A binder for the urease accessory protein UreE from Magnetococcales faces a mixed chemical problem. The site combines β-strands and loops, with nonpolar side chains close to charged groups and backbone amides. Covering the former releases ordered water, whereas burying the latter is costly unless the binder supplies new partners. Every structure and binding effect described here is computed rather than measured.

The target sequence, which may represent one domain of the protein, is: MILLTSFADADAPQAVLTLSLTWQERAYSRLQSRLSSGDAVILMLPHGTHLQDGDRLWSDDGRVVQVEAALESLLRVEADDPRLLLRAAYHVGNRHAPLQVGEGFLLLPEDELLAALLRQLGCRVTAVRAPFEAERGAYAGGHHHHDEDEEEGKGHTPHIHAFG

The starting design, a 71-residue minibinder, is: MSFHDYLSPEKRAVVEEFAREKEREEGRKLSPDELMKAFVKAFFDSGAHKEDPDFARSLNQAVVKYLKSQR

The two are predicted to dock like this:
């Protein structure tokens, strides 16, 4: 069992281990998981930490672990009309669903009702496997569905879904 | 020095009781590192990191302080 407790320094050795995490998992400061090697790992990071693809962490045994964004089951949303993509993004946000904004496309977690809605609007909606990084809302750095299983000492995280 | 020295007396007592039981089972004393890993593993395996957020935060801070003291 390996403990990951801090970010690696710029002069740390090259990562020899990888940790593949979904977007939602990267928001947890405390997480039990497994490395790509199969080794058991426990994350014990500072409260409010959000991990990103490529982040490097110190293990308790002095090795470096690189975080990778896991491939997730997503909906890719496209439209010929740019205004239709803007409307699609509005409807996804109105449903409090996370959304990634790309060049000419949107990504969101699989959701049959949202898929049907977006197709009815006239969007092309296809299932894909891709890394996911949701758009940060007005509460970037806050606690949205997000970052901890546990509460901070001064209260609980509000359930506010802030989308672009 | 061990990670539980950084905990409040009530939480430290929980770790000390765990240590006594674990050492009885294994028939030997655990090193500070061994105790830390054994307790953290048991804490997460039980789901206590989700069910007791105050203990989880205190444990997180104590482990970090302990590991920094070893460098």
């Amino acid at each position: 069992m390996i403990l990951l407790t801090s970010f690696a320094d710029a002069d740390a050795p090259q990562a020899v281990l990888t940790l593949s995490l979904t977007w939602q998992e990267r928001a947890y400061s405390r997480l039990q998981s497994r490395l790509s090697s199969g080794d058991a790992v426990i994350l014990m990071l500072p409260h409010g930490t959000h991990l990103q693809d490529g982040d490097r962490l110190w293990s308790d045994d002095g090795r470096v672990v690189q975080v990778e964004a896991a491939l997730e089951s997503l909906l890719r949303v496209e439209a010929d009309d740019p205004r239709l993509l803007l409307r699609a993004a509005y409807h996804v946000g109105n449903r409090h669903a996370p959304l990634q904004v790309g060049e000419g496309f949107l990504l969101l977690p699989e959701d049959e009702l949202l898929a049907a809605l977006l197709r009815q609007l006239g969007c092309r909606v296809t299932a894909v496997r891709a890394p996911f990084e949701a758009e940060r809302g007005a509460y970037a750095g806050g606690h949205h569905h997000h970052d901890e299983d546990e509460e901070e000492g001064k209260g609980h995280t509000p359930h506010i879904h802030a989308f672009g | 020095m061990s990670f539980h020295d950084y905990l409040s007396p009530e939480k430290r007592a929980v770790v000390e009781e765990f240590a006594r039981e674990k050492e009885r089972e294994e028939g030997r004393k655990l090193s500070p590192d061994e105790l830390m890993k054994a307790f953290v593993k048991a804490f997460f395996d039980s789901g206590a990191h989700k069910e007791d957020p105050d203990f989880a935060r205190s444990l997180n801070q104590a482990v970090v302080k302990y590991l920094k003291s070893q460098r």

Helix 2 of the binder presents M36, K37, V40, F44 and D45 to the target, while helix 3 presents A56, N60, V63 and L67. Each mutant is made from, and compared with, the best design so far, termed the template.

## Mutant 1: R57E

R57E, within the binding region of helix 3, is predicted to favor binding. The original arginine only grazes target R30, which carries the same charge. Glutamate forms a salt bridge with R30 and a hydrogen bond to the backbone of target H47, so charge complementarity probably explains the gain. Binder H49 and L59 also come to rest against target R30 and M44, respectively. This mutant becomes the template.

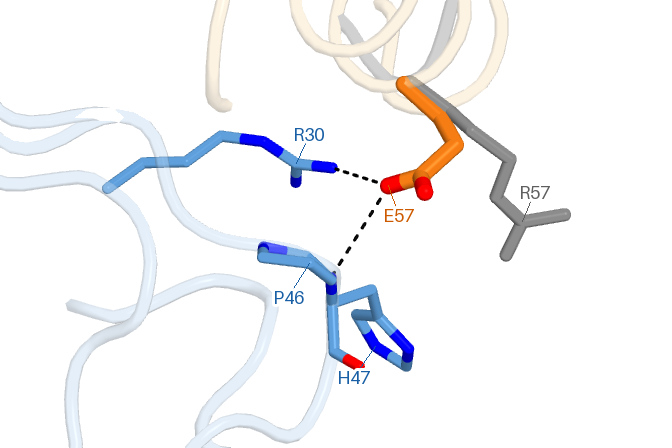
R57E near target R30, P46 and H47, with the old binder laid onto the new pose; the old side chain is gray, the new one orange and target residues blue. Here and below, any dashes link polar atoms that lie close in one sampled model; some don't hold up in repeat predictions, and the text doesn't count them.

## Mutant 2: F44W

Applied to the template, F44W is predicted to strongly disfavor binding. Binder F44 lies against target R30, L31, Q32, I42 and M44, whereas the tryptophan mutant cannot be placed reliably on the target. The larger indole may not fit the space that a phenyl ring fills, and the edit is discarded.

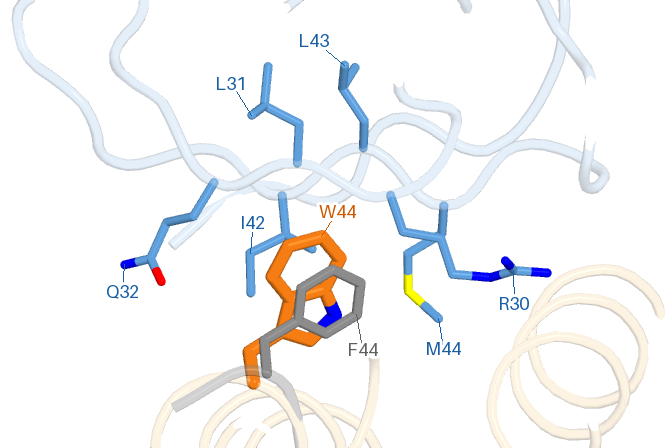
F44W with target R30, L31, Q32, I42, L43 and M44.

## Mutant 3: K41M

K41M, modelled against the target, gives essentially no change in affinity. The helix 2 lysine skims target M1 and I42. Methionine settles against M1, as does binder V40, but binder E57 loses its hydrogen bond to the target H47 backbone. These changes may offset each other, and the template retains K41.

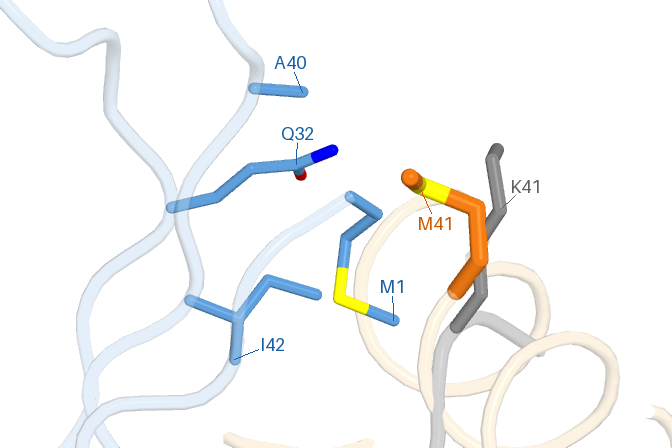
K41M with target M1, Q32, A40 and I42.

## Mutant 4: F44Y

F44Y, within the binding region, is expected to disfavor binding. Tyrosine still meets target R30, Q32 and I42 and adds a hydrogen bond to the L43 backbone, but it loses L31 and M44. Binder L59 also leaves target M44, while binder K41 gains contact with target M1. The new hydrogen bond apparently fails to repay the lost nonpolar packing, so phenylalanine stays.

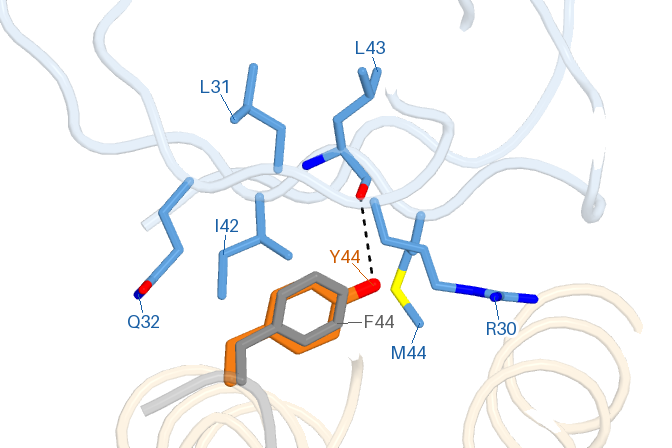
F44Y with target R30, L31, Q32, I42, L43 and M44.

## Mutant 5: N60Q

Applied to the template, N60Q favors binding in the prediction. The helix 3 asparagine touches target M44 and hydrogen-bonds to the L45 backbone. Glutamine bonds instead to the backbone of target T5 and lies along M44, L45 and P46. Its extra methylene seems to extend the packing while leaving the amide a partner. N60Q joins R57E in the template.

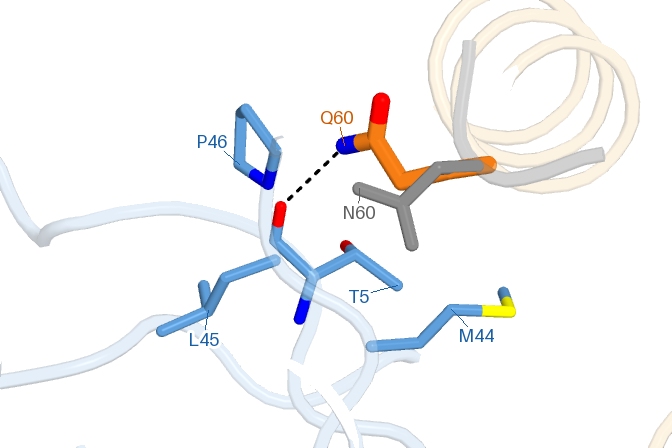
N60Q with target T5, M44, L45 and P46.

## Mutant 6: Q60I

Q60I gives a large loss in computed affinity. Isoleucine contacts target R30 and M44 but gives up L45, P46 and the hydrogen bond to T5. Elsewhere, binder V40, A56 and L59 lose contacts, although K41 and V64 gain some. A branched hydrocarbon cannot satisfy backbone polar groups as either amide does, which plausibly accounts for the loss. The template keeps Q60.

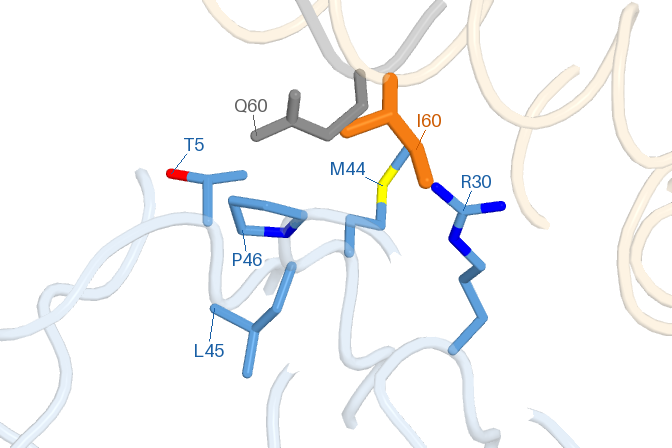
Q60I with target T5, R30, M44, L45 and P46.

## Mutant 7: F44Q

F44Q, in the binding region, is predicted to disfavor binding sharply. In the present template the phenyl ring covers target R30, Q32, I42 and M44; with glutamine, no dependable binding mode emerges. A flexible polar side chain presumably cannot replace that broad nonpolar face, and the edit is dropped.

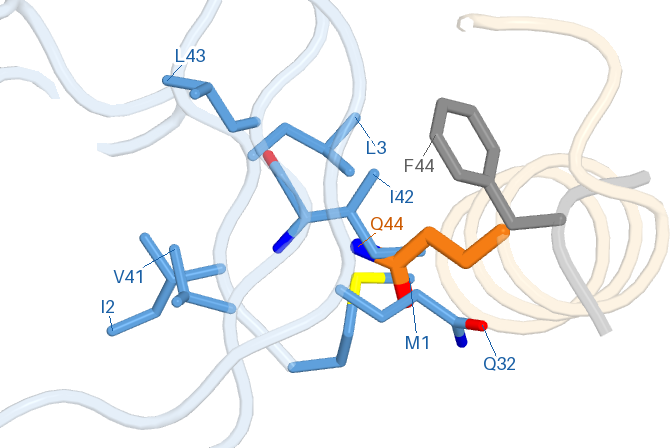
F44Q laid onto the earlier design's pose, with target M1, I2, L3, Q32, V41, I42 and L43.

## Mutant 8: M36W

Introduced into the template, M36W is expected to strongly disfavor binding. Methionine rests on target L3, and tryptophan reaches both L3 and D60. However, binder K37 loses its hydrogen bond to the target M1 backbone and binder V40 loses target L3, although binder V64 gains target T5. The bulky ring appears to disturb its helix 2 neighbors, so M36 is retained.

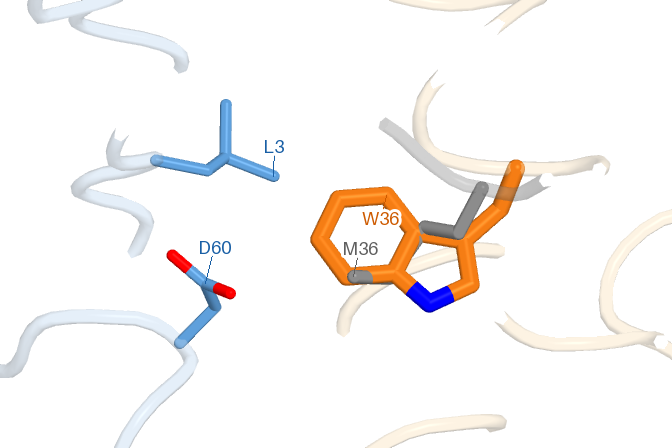
M36W with target L3 and D60.

## Mutant 9: R71Q

R71Q leaves the modelled affinity about the same. Neither side chain at the binder's C-terminus maintains contact with the target, consistent with the charge there mattering little. The template is unchanged.

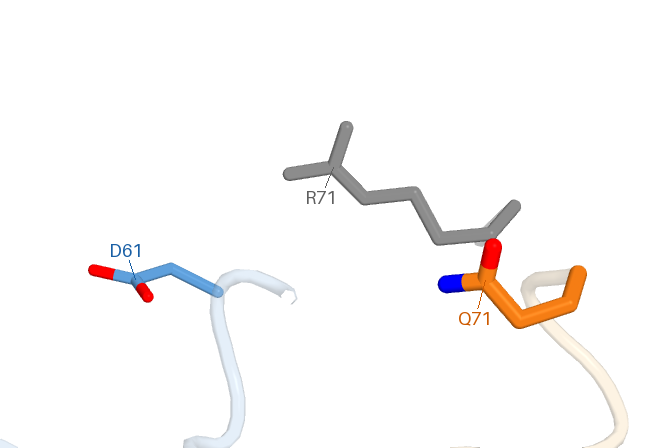
R71Q with target D61.

## Mutant 10: E51H

E51H, in a binder loop, has a neutral predicted influence on binding. Glutamate only brushes target E152 and H159, and histidine finds no lasting partner. Little appears to be at stake in those contacts, and the edit is not adopted.

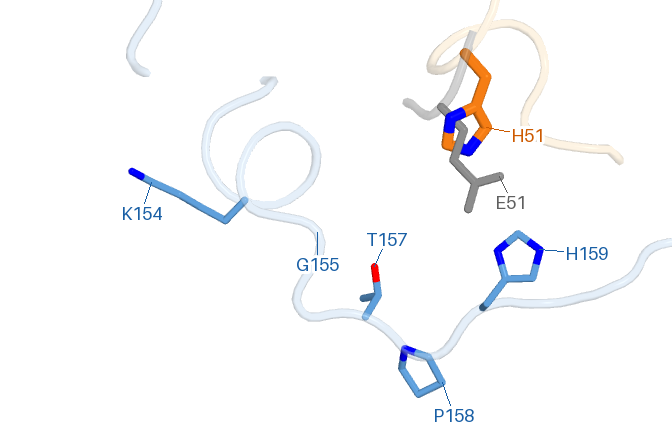
E51H with target K154, G155, T157, P158 and H159.

## Mutant 11: V14L and M36Q

Applied together, V14L and M36Q are predicted to strongly disfavor binding. In the template, helix 1 residue V14 has marginal contact with target I160 and F163, while binder M36 sits against target L3. The mutant has no credible bound arrangement. A polar amide may suit L3 poorly, or the larger leucine may disturb the binder's fold; the effects cannot be separated, and neither edit is kept.

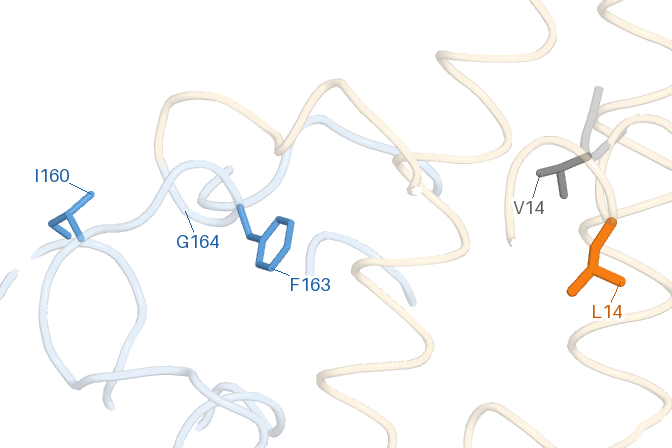
V14L with target I160, F163 and G164.

## Mutant 12: D45Y and A56E

The D45Y/A56E mutant shows a large loss in predicted affinity. Tyrosine trades the aspartate's hydrogen bond to target Q32 for packing against Q32 and I42. Glutamate preserves the alanine's contact with target R30 and adds a salt bridge. Yet the binder shifts: its V40 leaves target I42, its F44 leaves Q32, and its Q60 exchanges the backbone of T5 for that of M44. Either enlarged side chain could force this displacement, which the new contacts apparently cannot offset. Both edits are discarded.

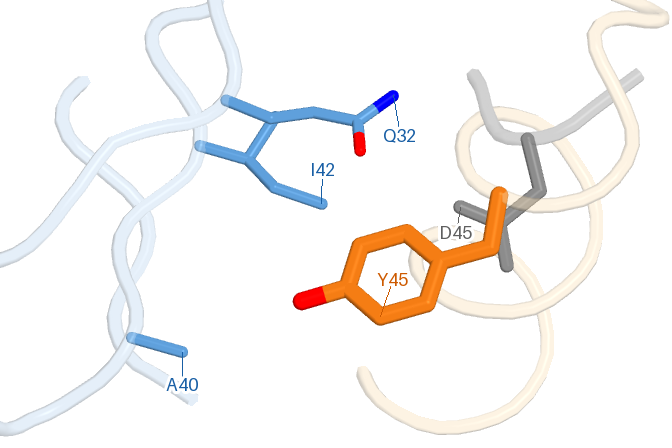
D45Y with target Q32, A40 and I42.

## Mutant 13: E51L and L59A

E51L in the loop and L59A in the binding region are together expected to disfavor binding markedly. Leucine at binder position 51 makes no persistent target contact, and alanine at 59 scarcely reaches target M44, which L59 had covered. Binder F44 gains target L31 and binder Q60 bonds to the target M44 backbone, without rescuing the mutant. Since position 51 tolerates histidine, truncating L59 is the likelier cause, though it is not tested alone. The template stands.

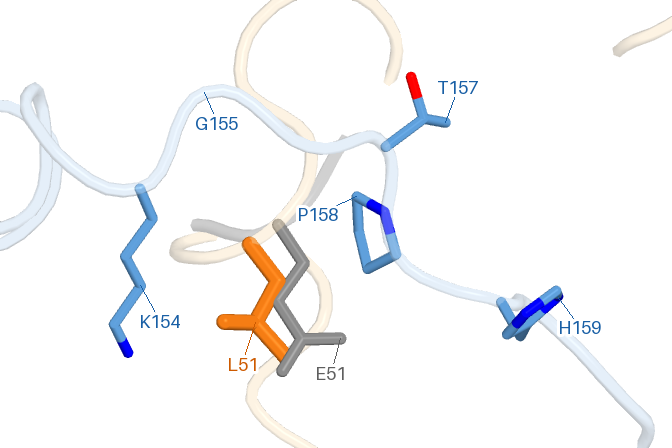
E51L with target K154, G155, T157, P158 and H159.

## Mutant 14: D33Y and P53E

Applied to the template, D33Y with P53E is predicted to favor binding. Neither original residue engages the target consistently. In helix 2, Y33 now hydrogen-bonds to target D60. In helix 3, E53 forms a salt bridge with target R30 and both hydrogen-bonds to and rests against H47. Each edit seems to extend the interface with complementary chemistry, although their shares of the gain are unknown. Both enter the template.

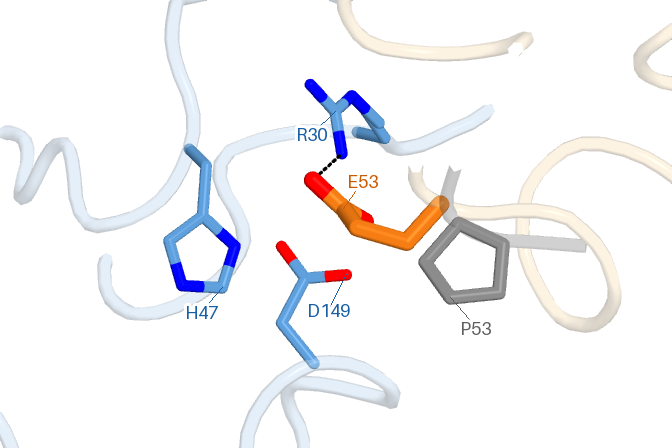
P53E with target R30, H47 and D149.

## Mutant 15: F44E

F44E, modelled against the target, gives a large loss in affinity. The phenyl contacts with target R30, Q32, I42 and M44 give way to an uncertain placement of the binder. Despite the nearby R30, a carboxylate is probably too costly to desolvate beside I42 and M44. The edit is rejected.

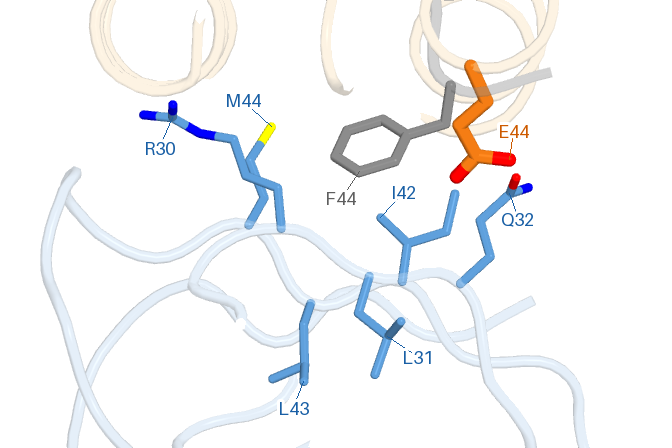
F44E laid onto the earlier design's pose, with target R30, L31, Q32, I42, L43 and M44.

## Mutant 16: K50R

K50R, in a binder loop, is predicted to have a neutral influence on binding. The charge is conserved, and neither residue holds a target contact. Binder K37 gains contact with target L3 without evident benefit, and K50 remains.

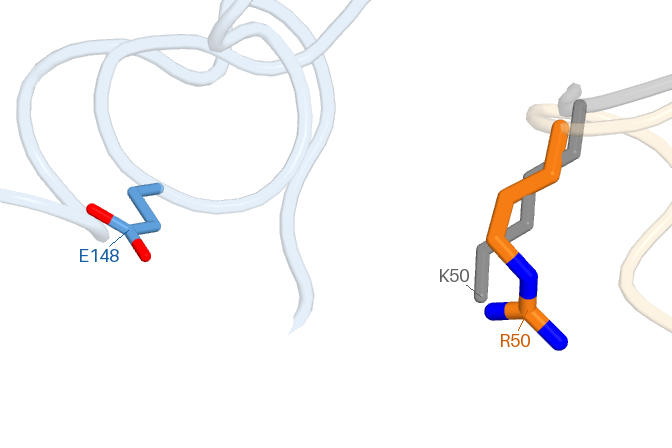
K50R with target E148.

## Mutant 17: F44N and E53N

Combined on the template, F44N and E53N strongly disfavor binding in the model. They remove both the ring covering target R30, Q32, I42 and M44 and the carboxylate engaging R30 and H47, and no trustworthy complex results. The other substitutions at binder position 44 suggest that F44N could suffice, but E53N may contribute. Neither is carried forward.

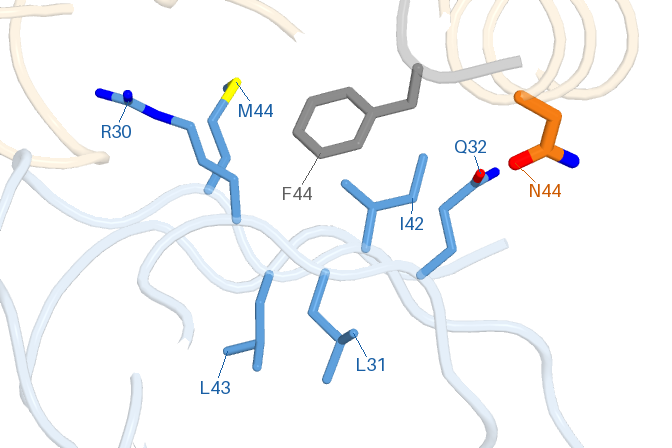
F44N laid onto the earlier design's pose, with target R30, L31, Q32, I42, L43 and M44.

## What the target asks of a binder

The best design is mutant 14, which carries D33Y, P53E, R57E and N60Q. It is predicted to bind far better than the starting design, with a confidently modelled interface.

Its sequence is: MSFHDYLSPEKRAVVEEFAREKEREEGRKLSPYELMKAFVKAFFDSGAHKEDEDFAESLQQAVVKYLKSQR

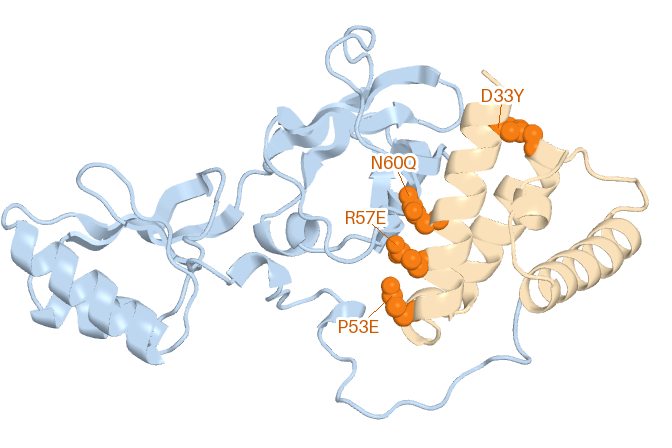
The final complex, with the target pale blue, the binder pale orange and the side chains that differ from the start as orange spheres.

The predictions favor a closely fitted nonpolar center over target L3, I42 and M44, supplied by binder M36, V40, F44, L59 and V63. Binder position 44 is best served by phenylalanine, since larger, hydroxylated, amide and acidic replacements all fare worse. Methionine is preferred to tryptophan at 36, and a full-sized aliphatic side chain probably matters at 59.

Around this center, the models favor matched polar groups. Binder glutamates at 53 and 57 address target R30 and H47, and glutamine at 60 reaches the target T5 backbone while lying along M44, L45 and P46. Binder Y33 and K37 pair with target D60, and binder D45 with target Q32.

The predictions argue against arginine at binder position 57, isoleucine at 60, and enlarging 45 and 56 together, while the single edits tried at 41, 50, 51 and 71 make little difference. Added contacts appear to help only when the existing fit survives.